# Side-chain swaps in a nanobody modelled against ribosomal protein uL22

## The starting design

The target was the large ribosomal subunit protein uL22 from *Candidatus* Portiera aleyrodidarum, and the binder was a nanobody (VHH). Every structure here was predicted, and every binding outcome was inferred from those structures without measurement.

Target sequence: MEVIAKLCGVRLSAQKARLVANQIRGKSVYKALEILKFSSKKAAYIIKKTLKSVISNAKNKGMKIEKLIIYRIWVNEGKSFKRILPRAKGRMDRILKRTCHINIIGK

Starting nanobody: QVQLQESGGGLVQAGGSLRLSCAASGSISGIFEEGWYRQAPGKQRELVAAIIMRDLIFYANSVKGRFTISRDNAANTVYLQMNSLKPEDTAVYYCNVEAQRRPRGADSYWGQGTQVTVSS

Backbone model:
């Protein structure tokens, strides 16, 4: 029996999210919560929020949380926004604000 | 807005028992976790026991069968009964409450810690 949660359209680059996702892939949800709780990274807070949703969904299905592991976690790139930054002497730079989608399957 | 106060720590001989208490003042809506963590000198803080969503109980493998977490709703207090204590259990024990989510602010609250020392 599997349980899934997704968080879409997060203002966070997929690369940064994948670094934290790699730290918790395959771990028990309790070990993953511990890792995320003591991380200072923005990605850790966001992934923790998604993981709390997985755990809530698992409880609603009557699953044993004690045995629940992070079976799959993956990050899709979302839409990017272009921003223009004024520069000296009338020049304008363009920068890209990235988003992503976070997906977690617990088993 | 929430303050957590630990008590019940102390010095005890190996094989002895202690009961830790964590009293909460203030209110938290949407509680995800109420738990006990510990930190030995030179080590990272680790989860000992938790009540998840006021229902589901988890114990670290190192304390299973020896420690019991419980809650008194009327007193708004979480307890950790520690039996058959070992020198390895020596640490500062911290109470923690984590909310399910909030729009802003901290989603996690910690007590000041209480020292548990187990002599051989």
């Amino acid at each position: 029996m599997e349980v899934i949660a997704k968080l879409c359209g997060v203002r966070l680059s997929a690369q940064k999210a994948r670094l934290v996702a790699n730290q918790i892939r395959g771990k028990s949800v309790y070990k993953a919560l511990e890792i995320l709780k003591f991380s200072s990274k923005k990605a850790a807070y966001i992934i923790k929020k998604t993981l709390k949703s997985v755990i809530s969904n698992a409880k609603n299905k009557g699953m044993k949380i004690e045995k629940l592991i992070i079976y799959r976690i993956w990050v899709n790139e979302g839409k990017s926004f272009k921003r223009i930054l004024p520069r000296a002497k009338g020049r304008m730079d363009r920068i890209l604000k990235r988003t992503c989608h976070i997906n977690i399957i617990g088993k | 807005q929430v303050q957590l106060q630990e008590s019940g720590g102390g010095l005890v001989q190996a094989g002895g028992s202690l009961r830790l208490s964590c009293a909460a003042s203030g209110s938290i809506s949407g509680i995800f976790e109420e738990g006990w963590y510990r930190q030995a000198p030179g080590k990272q803080r680790e989860l000992v026991a938790a009540i998840i969503m006021r229902d589901l109980i988890f114990y670290a493998n190192s304390v299973k069968g020896r420690f019991t977490i419980s809650r008194d709703n009327a007193a708004n207090t979480v307890y950790l009964q520690m039996n058959s204590l070992k020198p390895e259990d020596t640490a500062v024990y911290y109470c923690n409450v984590e909310a399910q989510r909030r729009p802003r602010g901290a989603d996690s609250y910690w007590g000041q810690g209480t020292q548990v020392t187990v002599s051989s």

Numbering runs sequentially along each chain, without an antibody scheme.

The nanobody sat against a helical, lysine-rich surface. Its framework residues Y37, R45 and W110 covered target F38. In CDR1, F32 lay against target L33, K52 and I55, while CDR2 reached target Y30, S56, K59 and I65. The binder's E33, D55, E98 and D107 formed salt bridges with target lysines.

Each variant was compared with the parent, meaning the best design up to that point. All swaps were in the binder.

## Variant 1: F32→V, F58→L, D107→N

With F32→V, F58→L and D107→N, predicted binding was weaker. Valine lost the ring's contacts with target L33, K52 and I55, and neutral N107 gave up the CDR3 salt bridges to target K48 and K52. In a shifted pose, L58 kept target Y30 and added L33 and E34, apparently too little to compensate.

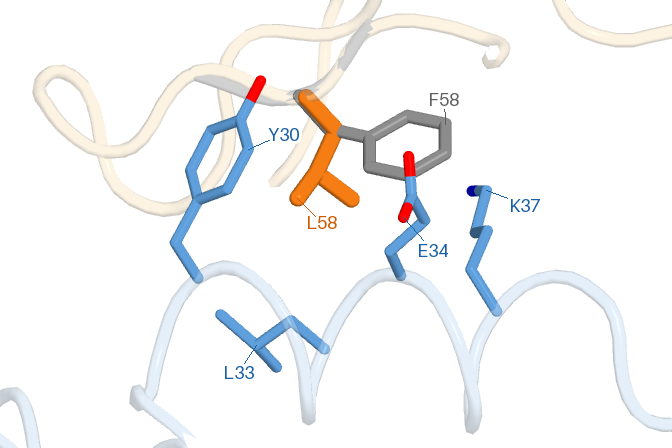
F58→L near target Y30, L33, E34 and K37, with the old binder laid onto the new pose (old side chain gray, new orange, target blue). Dashes in these pictures mark polar contacts in a single prediction; the description keeps to bonds found in a majority of the models.

## Variant 2: L56→I, S108→D

L56→I and S108→D improved the modelled interface. In CDR3, serine had only grazed target K37, whereas aspartate formed a salt bridge with it. In CDR2, I56 kept the leucine's contact with target I65 but not K59. The new charge pair was a plausible source of the gain, although binder D107 lost its bridge to target K48. Both swaps were carried forward.

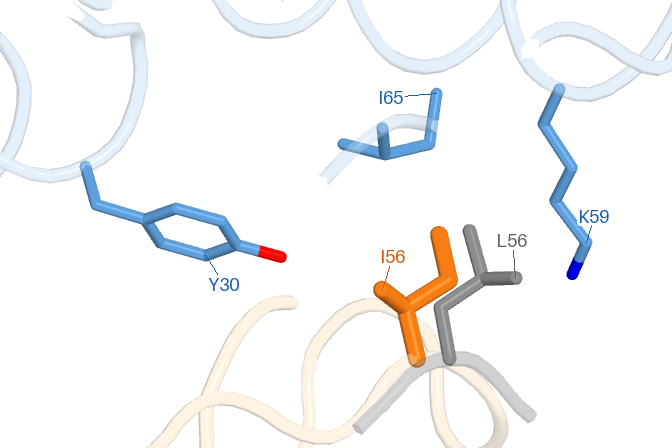
L56→I beside target Y30, K59 and I65.

## Variant 3: F32→V, R101→D

Predicted affinity fell with F32→V and R101→D. The phenylalanine had rested on target L33 and K52, but the shorter valine only brushed K52. Position 101 in CDR3 hardly met target Y45 with either charge, so the added acid found no lysine partner.

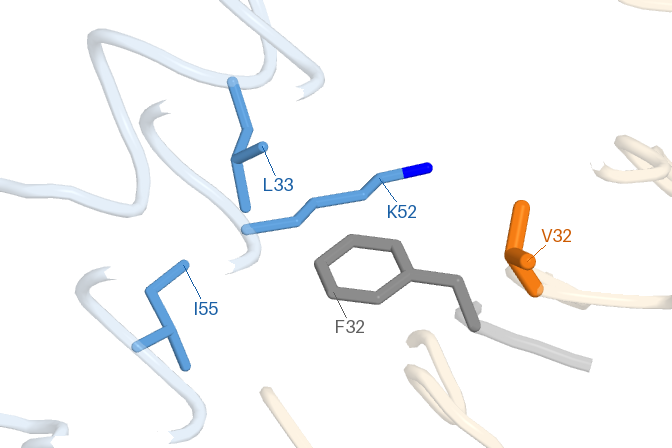
F32→V with target L33, K52 and I55.

## Variant 4: F58→M, R101→V, R102→I

The variant carrying F58→M, R101→V and R102→I was a much poorer predicted binder. Flexible M58 spread from target Y30 to V29, L33 and I65, while both CDR3 positions lost their faint contact with target Y45. The pose shifted, taking binder F32 off target L33 and binder M53 off target S56. Extra packing at one position may have come at the expense of others.

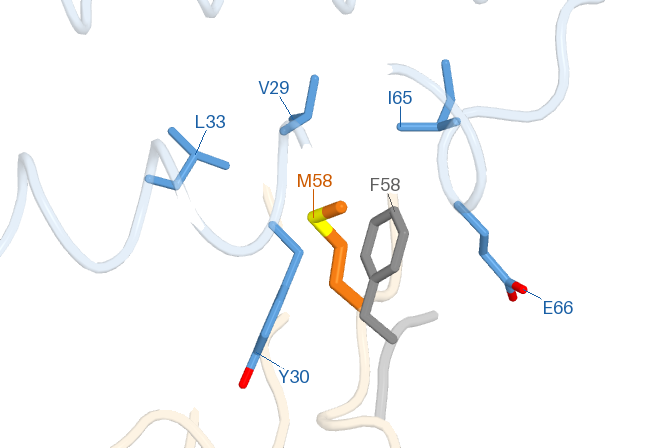
F58→M among target V29, Y30, L33, I65 and E66.

## Variant 5: F58→N, R101→Y, G105→P

Together, F58→N, R101→Y and G105→P were predicted to boost binding. P105 lay against target Y45, where glycine had made no lasting contact, and proline may also have stiffened CDR3. N58 still touched target Y30, while Y101 had no stable partner. No swap could be credited separately, and all three entered the parent.

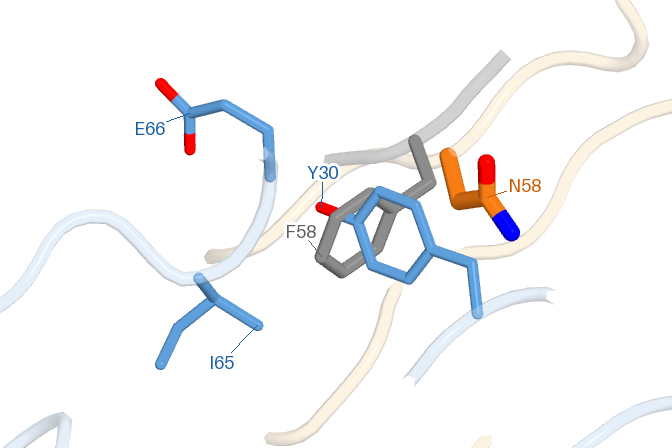
F58→N near target Y30, I65 and E66.

## Variant 6: N58→I, P103→G

After N58→I and P103→G, the modelled interface deteriorated sharply. I58 added target I65 to its contact with Y30, and G103 lost the proline's light touch on target Y45. The pose moved, breaking backbone hydrogen bonds from binder M53 to target K59 and from binder A99 to target K52. A looser CDR3 was one possible cause.

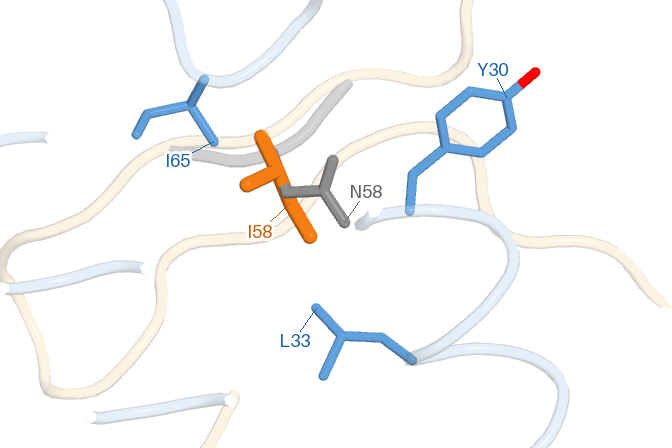
N58→I with target Y30, L33 and I65, the old binder laid onto the new pose.

## Variant 7: G30→N, M53→N, P103→G

G30→N, M53→N and P103→G made predicted binding much weaker. M53 in CDR2 had lain across target I55, S56 and K59, with a backbone hydrogen bond to K59, and asparagine kept none of this. Position 30 in CDR1 stayed clear of the target, and G103 traded a glancing contact with target Y45 for one with K49. Binder A99 again lost its hydrogen bond to target K52.

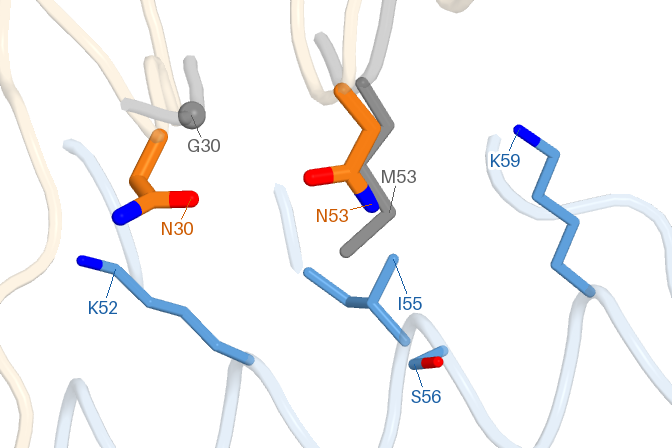
M53→N and G30→N, shown with target K52, I55, S56 and K59.

## Variant 8: D55→Y, Q100→L, D108→F

With D55→Y, Q100→L and D108→F, predicted affinity fell steeply. Y55 lay against target K59 but could not replace the aspartate's salt bridge, and F108 lost the bridge to target K37. Position 100 only skimmed target K52 before and after. Removing acids from a positive surface probably accounted for much of the decline.

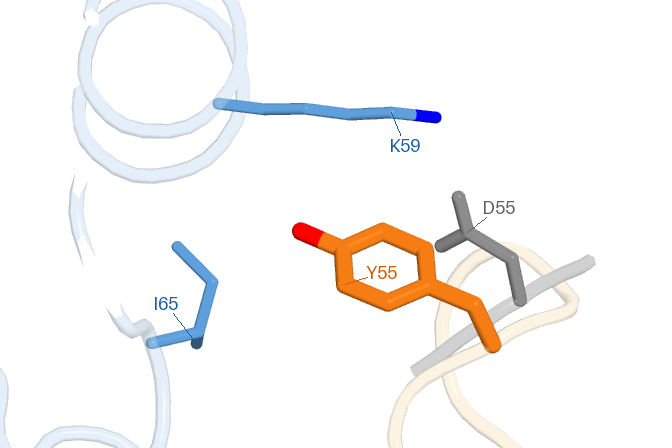
D55→Y beside target K59 and I65.

## Variant 9: I28→L, F32→D, N58→I

I28→L, F32→D and N58→I gave a better predicted binder. D32 exchanged packing on target L33 and K52 for a salt bridge to K52, and neighbouring binder E33 switched from target K37 to K48 and K52. I58 again reached target I65 as well as Y30, while position 28 remained out of contact. Since N58→I had also appeared in the much poorer variant 6, its effect could not be separated from its companions. All three swaps were retained.

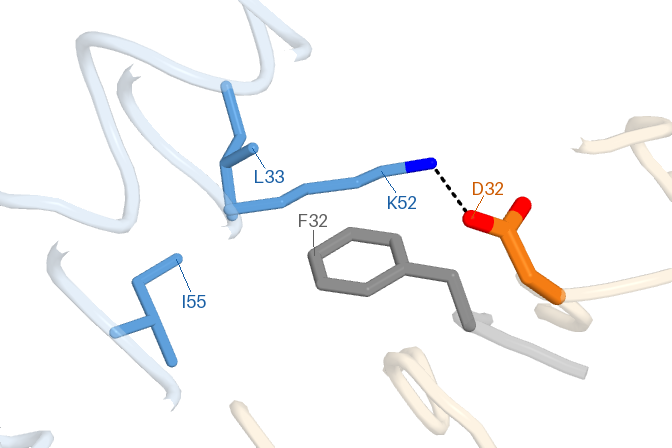
F32→D with target L33, K52 and I55.

## Variant 10: D32→S, D55→R, I56→R

The combination of D32→S, D55→R and I56→R was predicted to diminish binding greatly. S32 offered target K52 a hydrogen bond in place of a salt bridge. In a different pose, R55 left target K59 for Y30 and E66, and R56 left target I55, K59 and I65 for Y30 and E34. Both arginines found acidic partners, but R56 also came near the like charge of target K31.

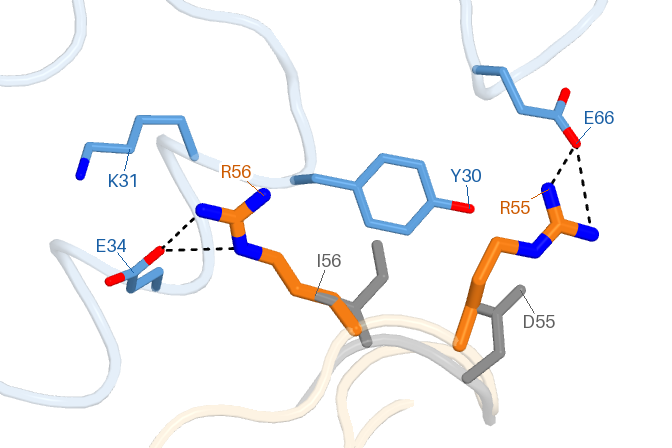
I56→R and D55→R with target Y30, K31, E34 and E66, the old binder laid onto the new pose.

## Variant 11: D32→N, E98→D

D32→N and E98→D lowered predicted affinity. N32 still hydrogen-bonded to target K52 but lacked the charge for a salt bridge. In CDR3, E98 had spanned target K37 and K48, whereas the shorter aspartate reached only K48. These conservative swaps suggested that charge and reach could both matter.

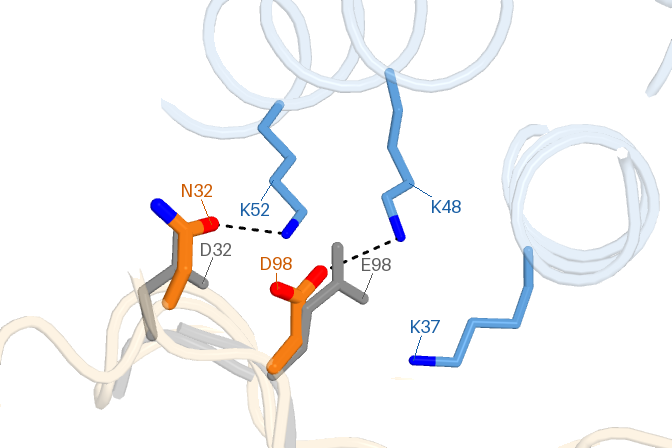
E98→D and D32→N near target K37, K48 and K52.

## Variant 12: D55→E, I56→P, R102→G

With D55→E, I56→P and R102→G, the modelled interface deteriorated markedly. E55 kept the bridge to target K59 but approached the like-charged target E66. P56 moved from target I55, K59 and I65 to Y30 and L33, and G102 lost the packing on target Y45 that arginine made in this parent. The shifted pose also pulled binder Y37 and R45 off target F38, probably a costly loss.

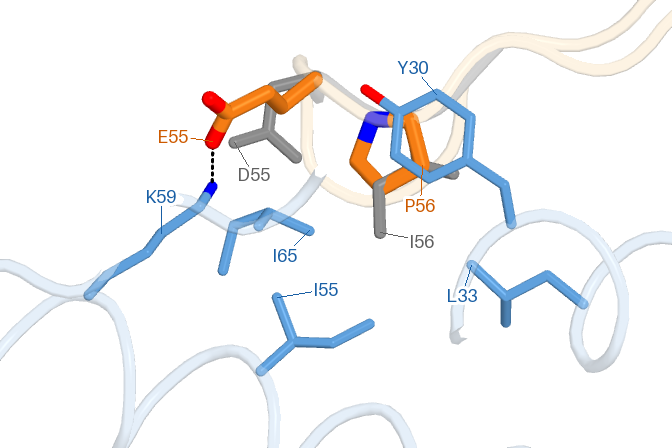
I56→P and D55→E with target Y30, L33, I55, K59 and I65, the old binder laid onto the new pose.

## Variant 13: D32→Y, E33→L, R102→H

D32→Y, E33→L and R102→H produced a far poorer predicted binder. Y32 merely leaned on target K52, and the leucine at binder position 33 made no lasting contact, so the CDR1 salt bridges to target K48 and K52 disappeared. H102 scarcely reached target Y45. Losing both acids was the likeliest explanation.

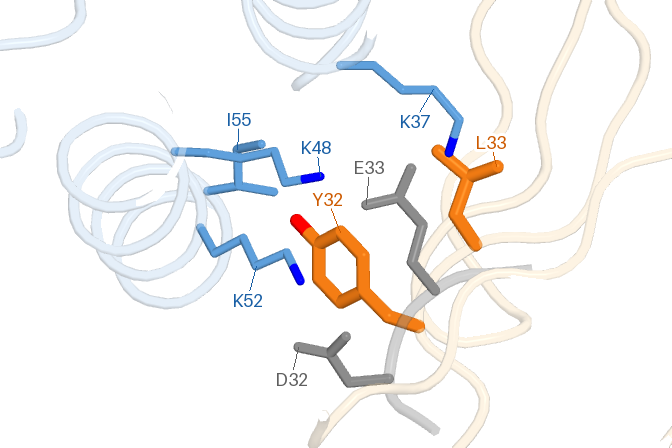
D32→Y and E33→L with target K37, K48, K52 and I55.

## Variant 14: D32→W, I56→R, N96→Q

Predicted binding was weaker with D32→W, I56→R and N96→Q. W32 covered target K52 and I55 without a salt bridge, while Q96 preserved the hydrogen bond to target K37. As in variant 10, the nanobody took a different pose, with R56 leaving the patch around target I65 for Y30 and E34. Arginine seemed ill suited to that patch, which was flanked by target K59.

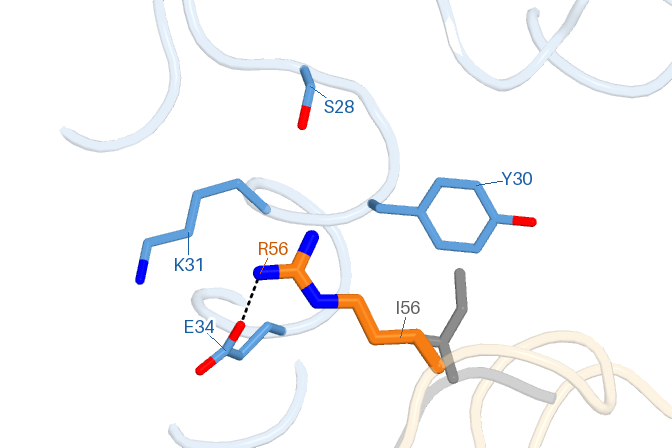
I56→R near target S28, Y30, K31 and E34, the old binder laid onto the new pose.

## Variant 15: M53→N, P103→G

M53→N and P103→G left predicted affinity essentially unchanged, and the parent was kept. N53 replaced packing on target K52, I55 and S56 with a hydrogen bond to S56, and position 103 was out of contact either way. Both swaps had been in variant 7, so the large loss there may have depended on G30→N or on the earlier parent.

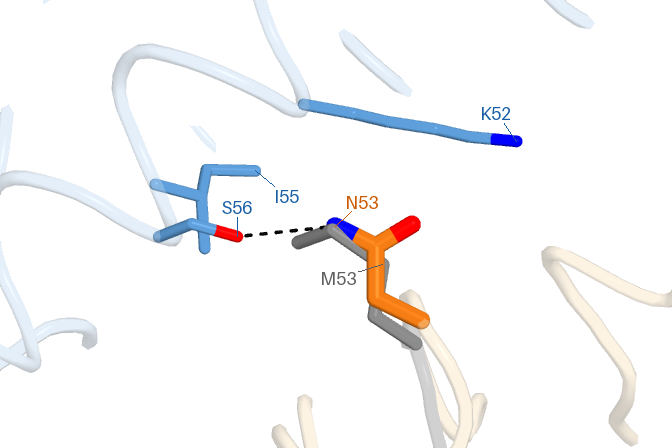
M53→N beside target K52, I55 and S56.

## Variant 16: D32→W, I52→Y, I56→D

Introducing D32→W, I52→Y and I56→D was predicted to diminish binding. W32 lay against target L33, K52 and I55, and Y52 in CDR2 moved from target K52 to Y30 and L33. D56 gained a salt bridge to target K59 but surrendered contact with target I55 and I65. In the shifted pose, binder E33 left target K48 and K52 for K37. Added bulk apparently did not repay the lost CDR1 bridges and hydrophobic contacts.

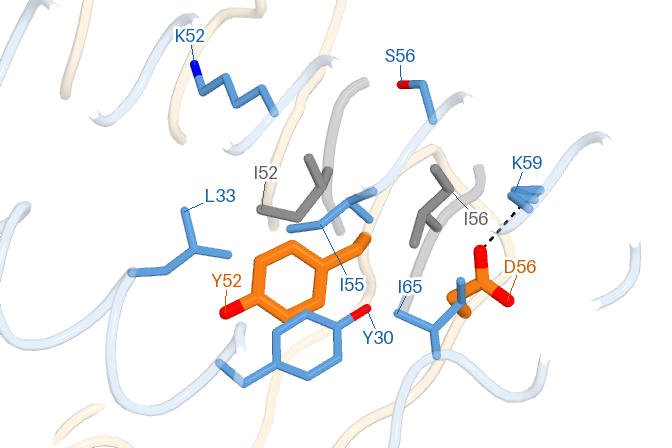
I56→D and I52→Y with target Y30, L33, K52, I55, S56, K59 and I65.

## Variant 17: E33→F, I58→L, R102→G

Following E33→F, I58→L and R102→G, predicted affinity fell. F33 only grazed target K52, where glutamate had bridged both K48 and K52. L58 kept target Y30 but lost I65, and G102 traded packing on target Y45 for a backbone hydrogen bond to K49. As in variant 13, removing the glutamate probably contributed.

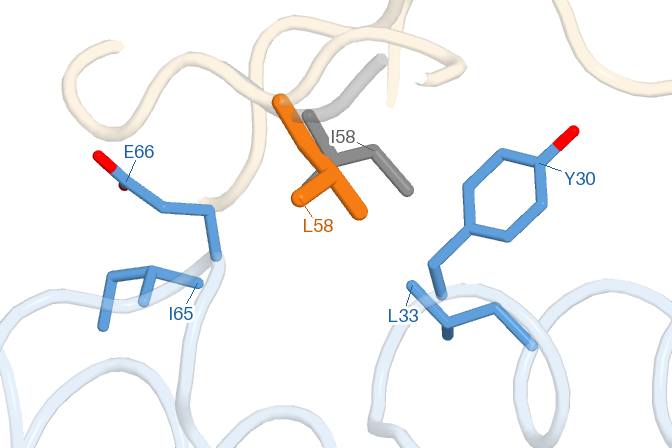
I58→L near target Y30, L33, I65 and E66.

## The final design

Variant 9 was the best overall, a far better predicted binder than the start, with a confidently modelled interface. It carried I28→L, F32→D, L56→I, F58→I, R101→Y, G105→P and S108→D.

Final nanobody: QVQLQESGGGLVQAGGSLRLSCAASGSLSGIDEEGWYRQAPGKQRELVAAIIMRDIIIYANSVKGRFTISRDNAANTVYLQMNSLKPEDTAVYYCNVEAQYRPRPADDYWGQGTQVTVSS

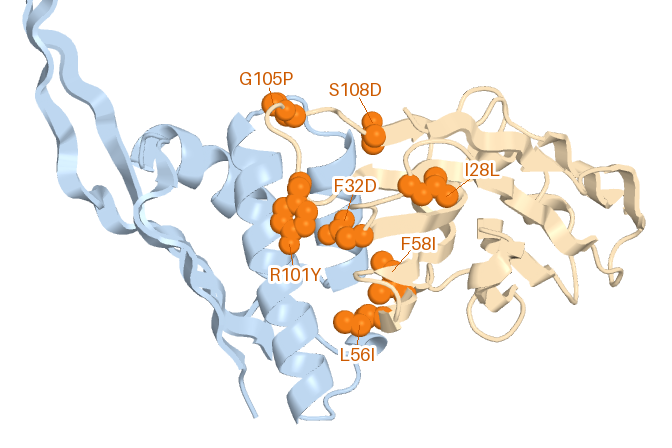
The final complex, with the target pale blue, the binder pale orange and side chains that differ from the start as orange spheres.

## What this target wants from a binder

The predictions favored acids placed within reach of the target's lysines: binder D32 at K52, E33 at K48 and K52, D55 at K59, E98 at K37 and K48, and D108 at K37. Because swaps always came in groups, these individual preferences remain inferences.

Around those charges, the models favored compact hydrophobic side chains, with binder I56 on target I55, K59 and I65, and binder I58 on target Y30 and I65. Framework Y37, R45 and W110 covered target F38, binder L47 met target Y30 and E34, and binder R102 rested on target Y45. Position 53 tolerated a polar side chain in the final background.

The predictions argued against neutralizing the interface acids, shortening E98, or putting arginine, proline or aspartate at position 56. New contacts were not enough by themselves, since every variant that moved the pose was predicted to bind more weakly.